Mutational analysis of a minibinder against a passerine galectin

The target was a galectin from Passeriformes: MTPTIKKPKAQKDQREAARSMEGNIEILNLNMKPGNTLKVKGKISADTVGFSINLGCSSRDLALHFNPRFNESVIVCNSKCSDFWQTEHRDHHLPFFRGCTVKFFIEMLSDKFRVKLPDGHEVCFPNRHGYHNINYISIVGGLKIISFKMT

The starting design was a 92-residue minibinder: MSEITLEEAREILKNATVEVELNEDGTEYTYTFKFPDLDTTETIELPKDLTEDSFTVFRFTLEGVSLWFVQTLEDGKVVIEKTVDEPEPLQQ

The predicted pose of the binder on its target:
Amino acid sequence: MTPTIKKPKAQKDQREAARSMEGNIEILNLNMKPGNTLKVKGKISADTVGFSINLGCSSRDLALHFNPRFNESVIVCNSKCSDFWQTEHRDHHLPFFRGCTVKFFIEMLSDKFRVKLPDGHEVCFPNRHGYHNINYISIVGGLKIISFKMT
Amino acid sequence: MSEITLEEAREILKNATVEVELNEDGTEYTYTFKFPDLDTTETIELPKDLTEDSFTVFRFTLEGVSLWFVQTLEDGKVVIEKTVDEPEPLQQ
Repeated sequence: MTPTIKKPKAQKDQREAARSMEGNIEILNLNMKPGNTLKVKGKISADTVGFSINLGCSSRDLALHFNPRFNESVIVCNSKCSDFWQTEHRDHHLPFFRGCTVKFFIEMLSDKFRVKLPDGHEVCFPNRHGYHNINYISIVGGLKIISFKMT
Repeated sequence: MSEITLEEAREILKNATVEVELNEDGTEYTYTFKFPDLDTTETIELPKDLTEDSFTVFRFTLEGVSLWFVQTLEDGKVVIEKTVDEPEPLQQ
């Protein structure tokens, strides 16, 4: 359902952009908890269809999939359970621009995630499965990380 | 030319470095990953206490090949190993 267009098209179309670390960083066996905030600074590729920040316990079990999509002009948020996507939340306020450097924040609260966008708009997404901590973080797609800070 | 061989990935990883610095308070690690062959630097900052209950793993994927950095503690000291193979603690 939710990010099916990324899998076949984005991976094939990115083969010619070789030798870039864009969009594929994973941190495993971390212990992010309510009260922690993830600060992301990166450059959005000029030709990308989007990127995602994923928080969960594995690539198959995500509490938050945060996915700006440029071709649809939307931010999609979802969760994943046992490799099955759940119900999307869509926010049509997309203050990200391809080719630009961006800074944004993802705050974990006990009942939700709160994403503060560059222009001050916030996207909230419920902690549907009651995660007490996040052990897996990934950054996928057309975002080249400059710095990544958890506090 | 658009895909990387495993031998190319090994060379990139061989030349890569990671420096880990602890802040003055002793509460936060700063990891500076440098990949000279890609002219790329990645900076990750994590609270120390979020990394200490188990090994922390950083995986960077380049053209379908993974570059792994595995943090462990040896006598209270951070040790980071580099590999192109999935680390044994993560294997199922």

All structures and binding effects described here were computed rather than measured.

Round 1 tested Glu42→Arg/Ile44→Pro in binder strand 3, where Ile44 packed against target Ile27 and Phe148 and Glu42 grazed target Met21, Ile25 and Ile145. For this binder, the pair was predicted to hinder binding severely, and the starting design remained the current lead. The binder docked differently, with neither new residue holding a contact. Proline lacks a backbone NH and may have distorted the strand, although its effect was not isolated.

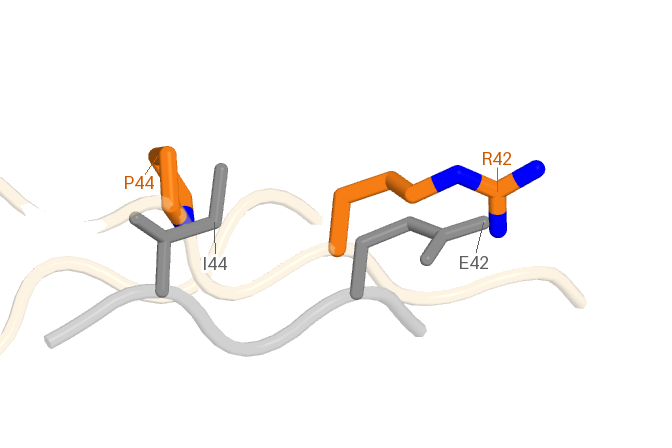
Ile44→Pro and Glu42→Arg, with the old binder laid onto the new pose, old side chains gray, new ones orange and target residues (none close enough here) blue. Throughout, dashed lines are the polar contacts of just the one model drawn; a bond that most other predictions lack is treated as absent in the text.

Round 2 combined Glu28→Ile/Leu38→Ile/Ile44→Pro/Leu46→Gly. On the target, Glu28 had brushed Lys149 and Met150, Leu38 had contacted Arg19 and Met21, Ile44 had covered Ile27 and Phe148, and Leu46 had met Leu30. The variant's predicted affinity came out far behind the current lead. No reliable pose emerged, so the recurring proline was only a suspect.

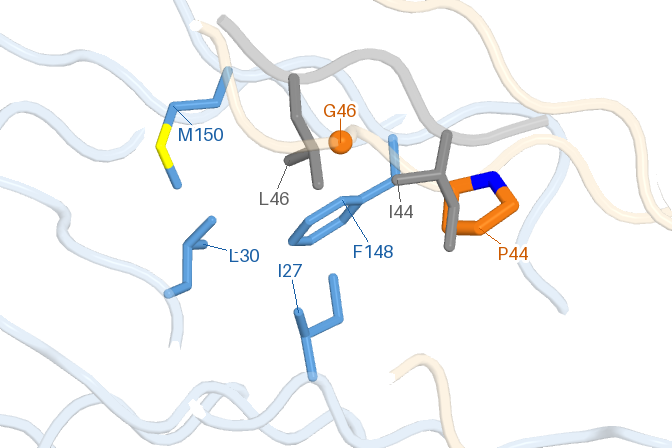
Ile44→Pro and Leu46→Gly, laid onto the earlier pose beside target Ile27, Leu30, Phe148 and Met150.

Round 3 introduced Phe55→Tyr/Thr56→Ile/Thr61→Ser/Glu63→Lys in strand 4 and the following loop. The backbones of Phe55 and Thr61 had hydrogen-bonded to target Asn29 and Asn24, respectively, while the other two residues made only glancing contacts. When these mutations were modeled, the complex was strongly destabilized. Ile56 reached target Leu30, but Tyr55 stopped packing against target Asn29 and Ser61 lost its backbone bond. Serine favors strands less than threonine and may have loosened the pairing.

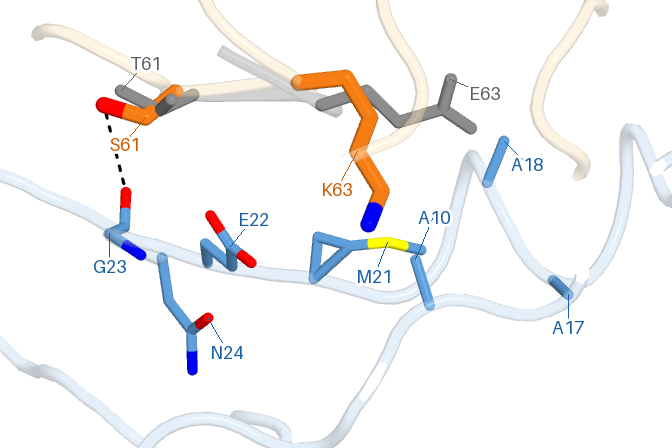
Thr61→Ser and Glu63→Lys near target Ala17, Met21, Glu22 and Asn24.

Round 4 tested Leu38→Ile/Leu46→Gly/Thr56→Ile/Val65→Ala. Leu38 had rested on target Arg19 and Met21 and Leu46 on target Leu30, whereas Thr56 made little contact and Val65 none that persisted. Under these mutations, predicted affinity went down. The pose shifted, with Ile38 keeping its partners, Ile56 meeting target Ile27 and Gly46 losing contact. Flexible glycine may have unsettled the end of strand 3.

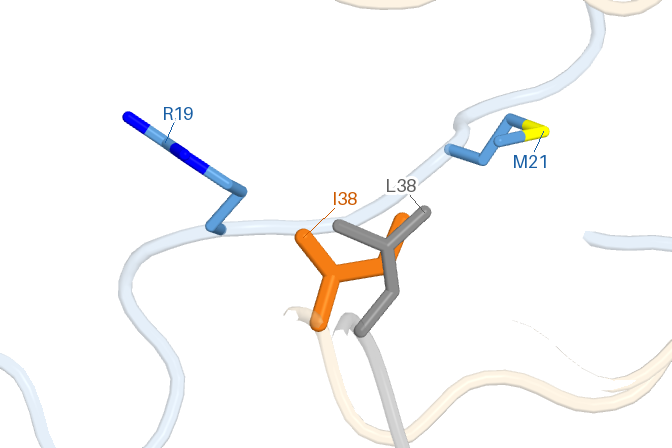
Leu38→Ile beside target Arg19 and Met21.

Round 5 made the single mutation Thr40→Glu in strand 3, where threonine had only skimmed target Met21 and Lys144. The mutation was predicted to help binding and entered the current lead. Glu40 formed a salt bridge with target Lys144, hydrogen-bonded to the backbone of target Met21 and packed against target Ser20. Binder Thr43 also gained a backbone bond to target Ile146. The longer, charged side chain probably reached polar partners that threonine could not.

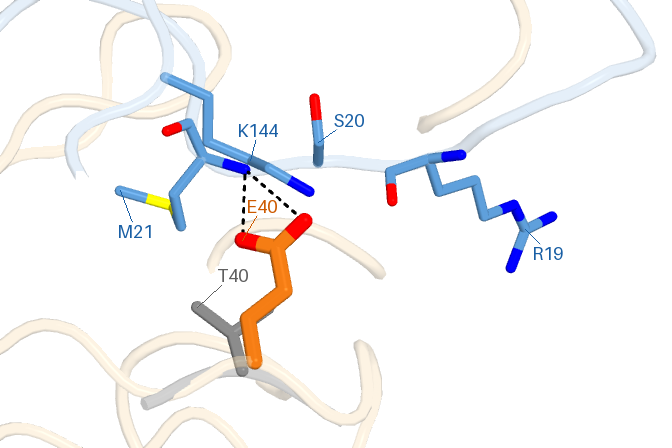
Thr40→Glu among target Arg19, Ser20, Met21 and Lys144.

Round 6 combined Glu3→Asp/Glu28→Leu/Tyr31→His/Glu42→Ile. Glu28 had formed a salt bridge with target Lys149, Glu42 had bordered a hydrophobic patch, Glu3 had grazed target Ala17, and Tyr31 had no stable contact. The variant's predicted affinity came out ahead, and all four mutations were carried forward. Ile42 packed against target Met21 and Ile25, while binder positions 28 and 45 lost their salt bridges to target Lys149. A nonpolar residue plausibly suited the patch better than a carboxylate, but Ile42 was not tested alone.

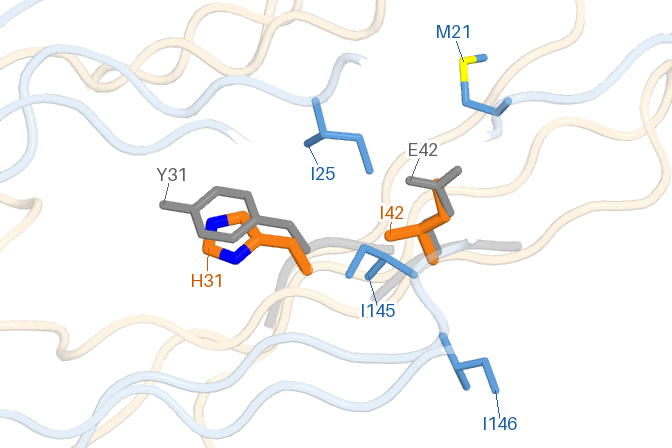
Glu42→Ile and Tyr31→His with target Met21, Ile25, Ile145 and Ile146.

Round 7 tested Leu73→Val/Pro89→Ile, in strand 5 and the C-terminal loop, where neither residue steadily touched the target. When the pair was modeled, the complex was stabilized, and this variant became the current lead. Neither replacement engaged the target, and binder Ser54 lost a hydrogen bond to target Asn29. The contacts did not explain the gain.

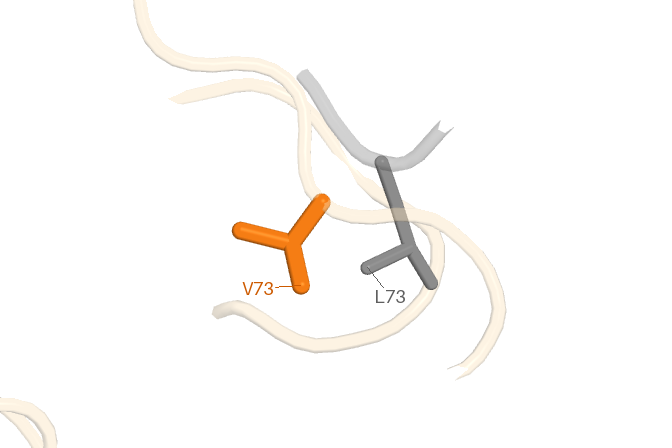
Leu73→Val, with no target residue close enough to draw.

Round 8 introduced Phe55→Tyr/Phe60→Met in strand 4, where Phe55 contacted target Asn29 and Phe60 lay against target Met21 and Ile25. Predicted affinity held about steady, and the current lead was kept. Tyr55 preserved its contacts, while Met60 retained only target Met21. Methionine apparently supplied enough hydrophobic surface without a ring.

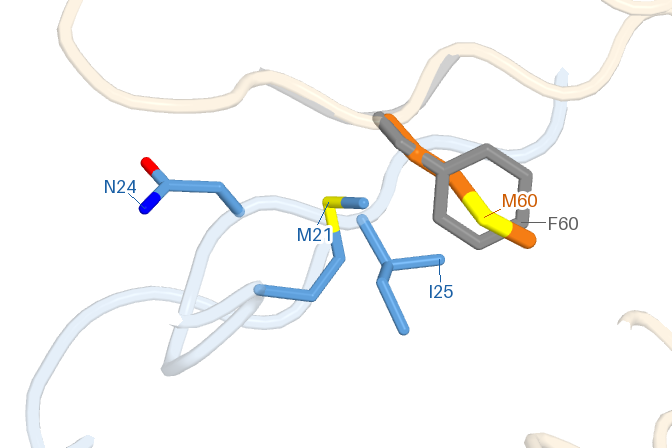
Phe60→Met beside target Met21, Asn24 and Ile25.

Round 9 tested Val57→Asn, at a strand 4 residue that engaged target Leu28 through both backbone hydrogen bonding and packing. For this binder, the mutation was predicted to hinder binding. Asn57 kept both kinds of contact, so the cost probably lay in its chemistry: a polar amide matches leucine poorly and favors strands less than valine.

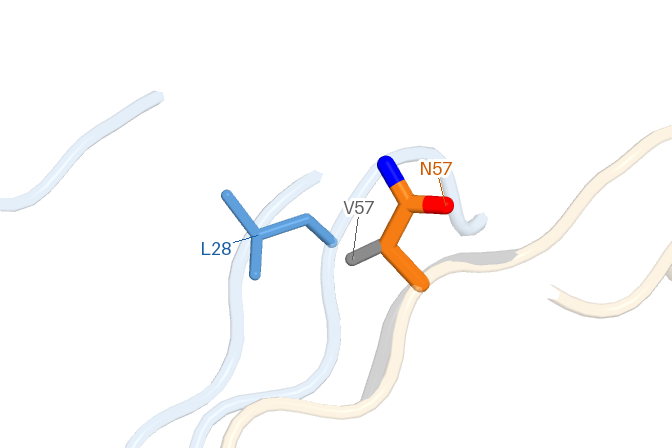
Val57→Asn beside target Leu28.

Round 10 combined Glu21→Arg/Leu28→Ile/Glu45→Pro/Glu63→Asn. Glu45 had made backbone bonds to target Phe148 and Met150, and Glu63 a salt bridge to target Arg19. Binder Leu28 had touched target Thr151, and Glu21 had no steady partner. The variant's computed affinity fell behind the current lead. Pro45 lost the bond to target Phe148, as expected without a backbone NH, and Ile28 lost contact. Target Arg19 also lost its salt bridges to binder positions 8 and 63. Any of these losses could have contributed.

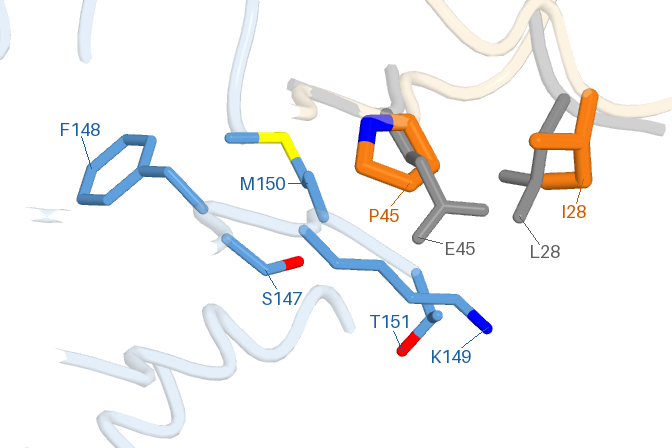
Glu45→Pro and Leu28→Ile along target Ser147 to Thr151.

Round 11 tested Leu38→Gln/Glu40→Trp/Ile42→Phe/Arg59→Lys. The first three residues had together covered target Arg19, Ser20, Met21, Ile25 and Lys144, and Arg59 had paired with target Glu26. The modeled complex was essentially unaffected in stability, and the variant was not adopted. Gln38 made little contact and position 40 lost its salt bridge, while Lys59 kept its own. Trp40 packed against target Ile25 and Lys144 and bonded to the backbone of target Ile145, and Phe42 covered target Ile25, Ile145 and Ile146. Broader aromatic packing may have offset the losses.

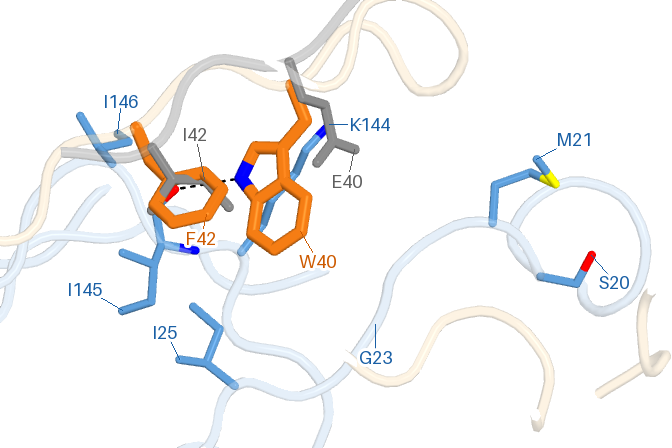
Glu40→Trp and Ile42→Phe near target Met21, Ile25, Lys144, Ile145 and Ile146.

Round 12 introduced Leu50→Ile/Val57→Ile, at residues touching target Asn31 and Leu28, respectively. Under this pair, predicted affinity stayed roughly level, leaving the current lead in place. Loop residue Ile50 added a contact with target Met150, and Ile57 reproduced valine's interactions, probably because both are nonpolar and β-branched.

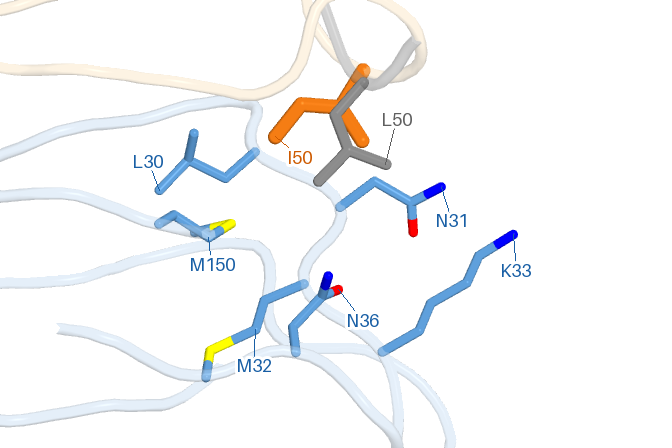
Leu50→Ile near target Leu30, Asn31, Met32 and Met150.

Round 13 combined Glu8→Tyr/Phe35→Leu/Thr56→Gln/Val57→Phe. Helix residue Glu8 had formed a salt bridge with target Arg19, Phe35 had contacted target Met21, and Thr56 and Val57 had run alongside target Leu28. The set was predicted to hinder binding. Gln56 and Phe57 added contacts along target Leu28 to Leu30, but Tyr8 and Leu35 disengaged. A weaker hold on the target's Arg19 to Met21 loop may have outweighed the additions.

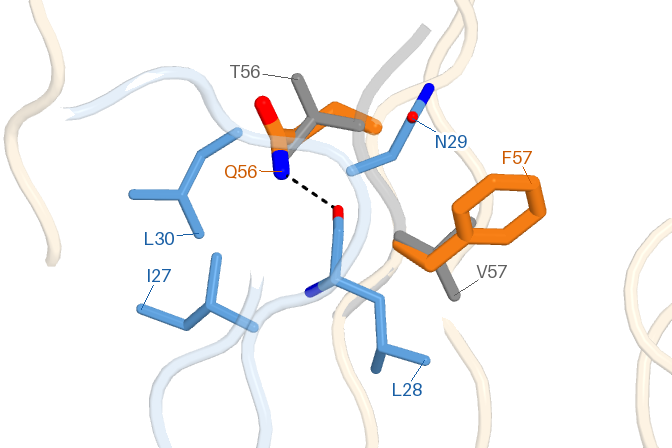
Val57→Phe and Thr56→Gln along target Ile27 to Leu30.

Round 14 tested Leu38→Phe/Arg59→Lys, where Leu38 lay against target Arg19 and Met21 and Arg59 paired with target Glu26. Predicted affinity came out about even with the current lead, which was retained. Phe38 only grazed target Arg19, suggesting that close packing at position 38 was dispensable. Lys59 again preserved the positive charge and the salt bridge.

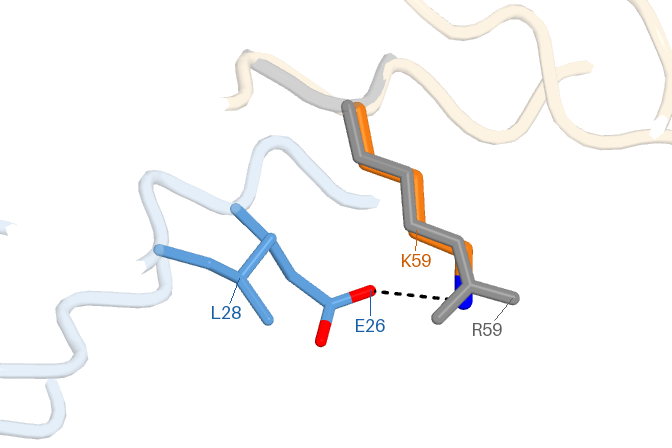
Arg59→Lys beside target Glu26 and Leu28.

Round 15 made the mutation Leu46→Ala, shortening a strand 3 side chain that rested on target Leu30. When it was modeled, the complex was about as stable as before, and the current lead stood. Ala46 still reached target Leu30. The earlier glycine variants may therefore have suffered from flexibility or their other mutations more than from lost bulk.

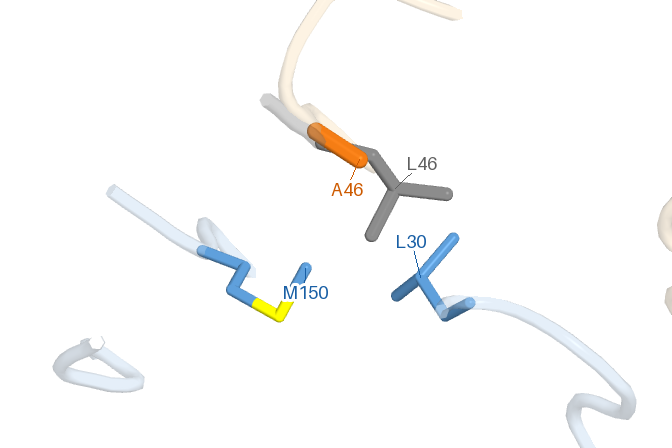
Leu46→Ala beside target Leu30 and Met150.

Round 16 combined Leu38→Ile/Leu46→Lys/Pro47→Lys/Ser54→Thr. Leu46 and Pro47 had packed against target Leu30 and Met150, respectively, and Leu38 against target Arg19 and Met21, while Ser54 had brushed target Asn29. Under these mutations, predicted affinity dropped sharply. Lys46 lay against target Leu30 and Met150, Lys47 made a backbone bond to that methionine, and Ile38 and Thr54 made little or no contact. Placing two positive charges beside nonpolar residues was a plausible, though unisolated, cause.

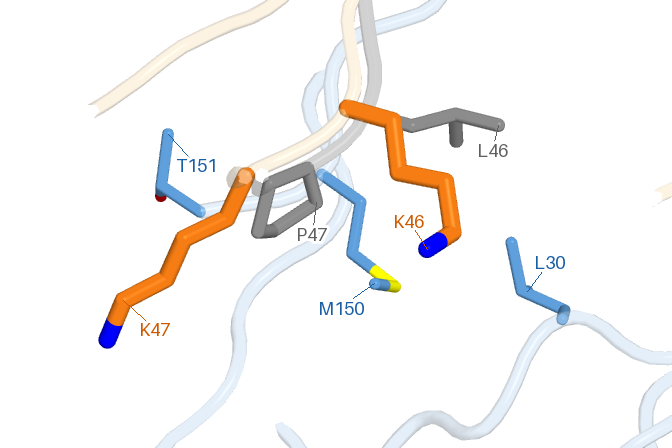
Pro47→Lys and Leu46→Lys with target Leu30, Met150 and Thr151.

The best design was the round 7 variant, Glu3→Asp/Glu28→Leu/Tyr31→His/Thr40→Glu/Glu42→Ile/Leu73→Val/Pro89→Ile, which was predicted to bind far better than the starting design: MSDITLEEAREILKNATVEVELNEDGTLYTHTFKFPDLDETITIELPKDLTEDSFTVFRFTLEGVSLWFVQTVEDGKVVIEKTVDEPEILQQ

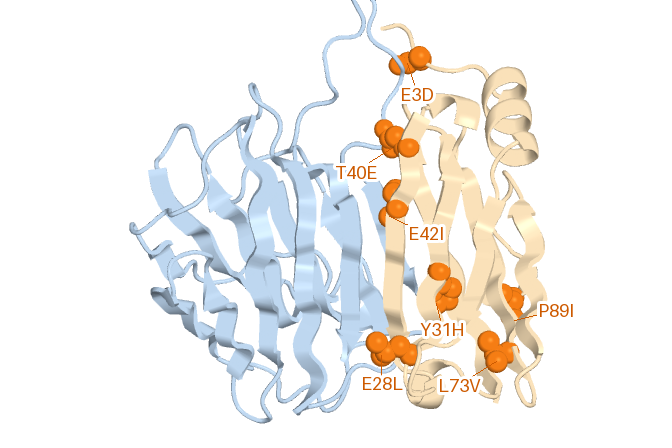
The final complex, with the target pale blue, the binder pale orange and side chains differing from the start as orange spheres.

Overall, the predictions favored a binder that paired backbones with two target strands: binder residues 43 and 45 with target Ile146, Phe148 and Met150, and binder residues 57, 59 and 61 with target Leu28, Glu26 and Asn24. Nonpolar side chains at binder positions 35, 42, 44, 46, 58 and 60 covered target Met21, Ile25, Ile27, Leu30 and Phe148, with alanine sufficient at 46 and methionine at 60. Position 57 suited valine or isoleucine. Glutamate at 40, facing target Lys144, gave the only isolated gain, although tryptophan was tolerated alongside Phe42. Arginine or lysine at 59 complemented target Glu26, and glutamates at 8 and 63 complemented target Arg19.

The predictions disfavored asparagine at binder position 57. Less conclusively, because these changes came with others, they also argued against proline or glycine within strand 3, lysines at 46 and 47, and loss of the backbone bond at 61.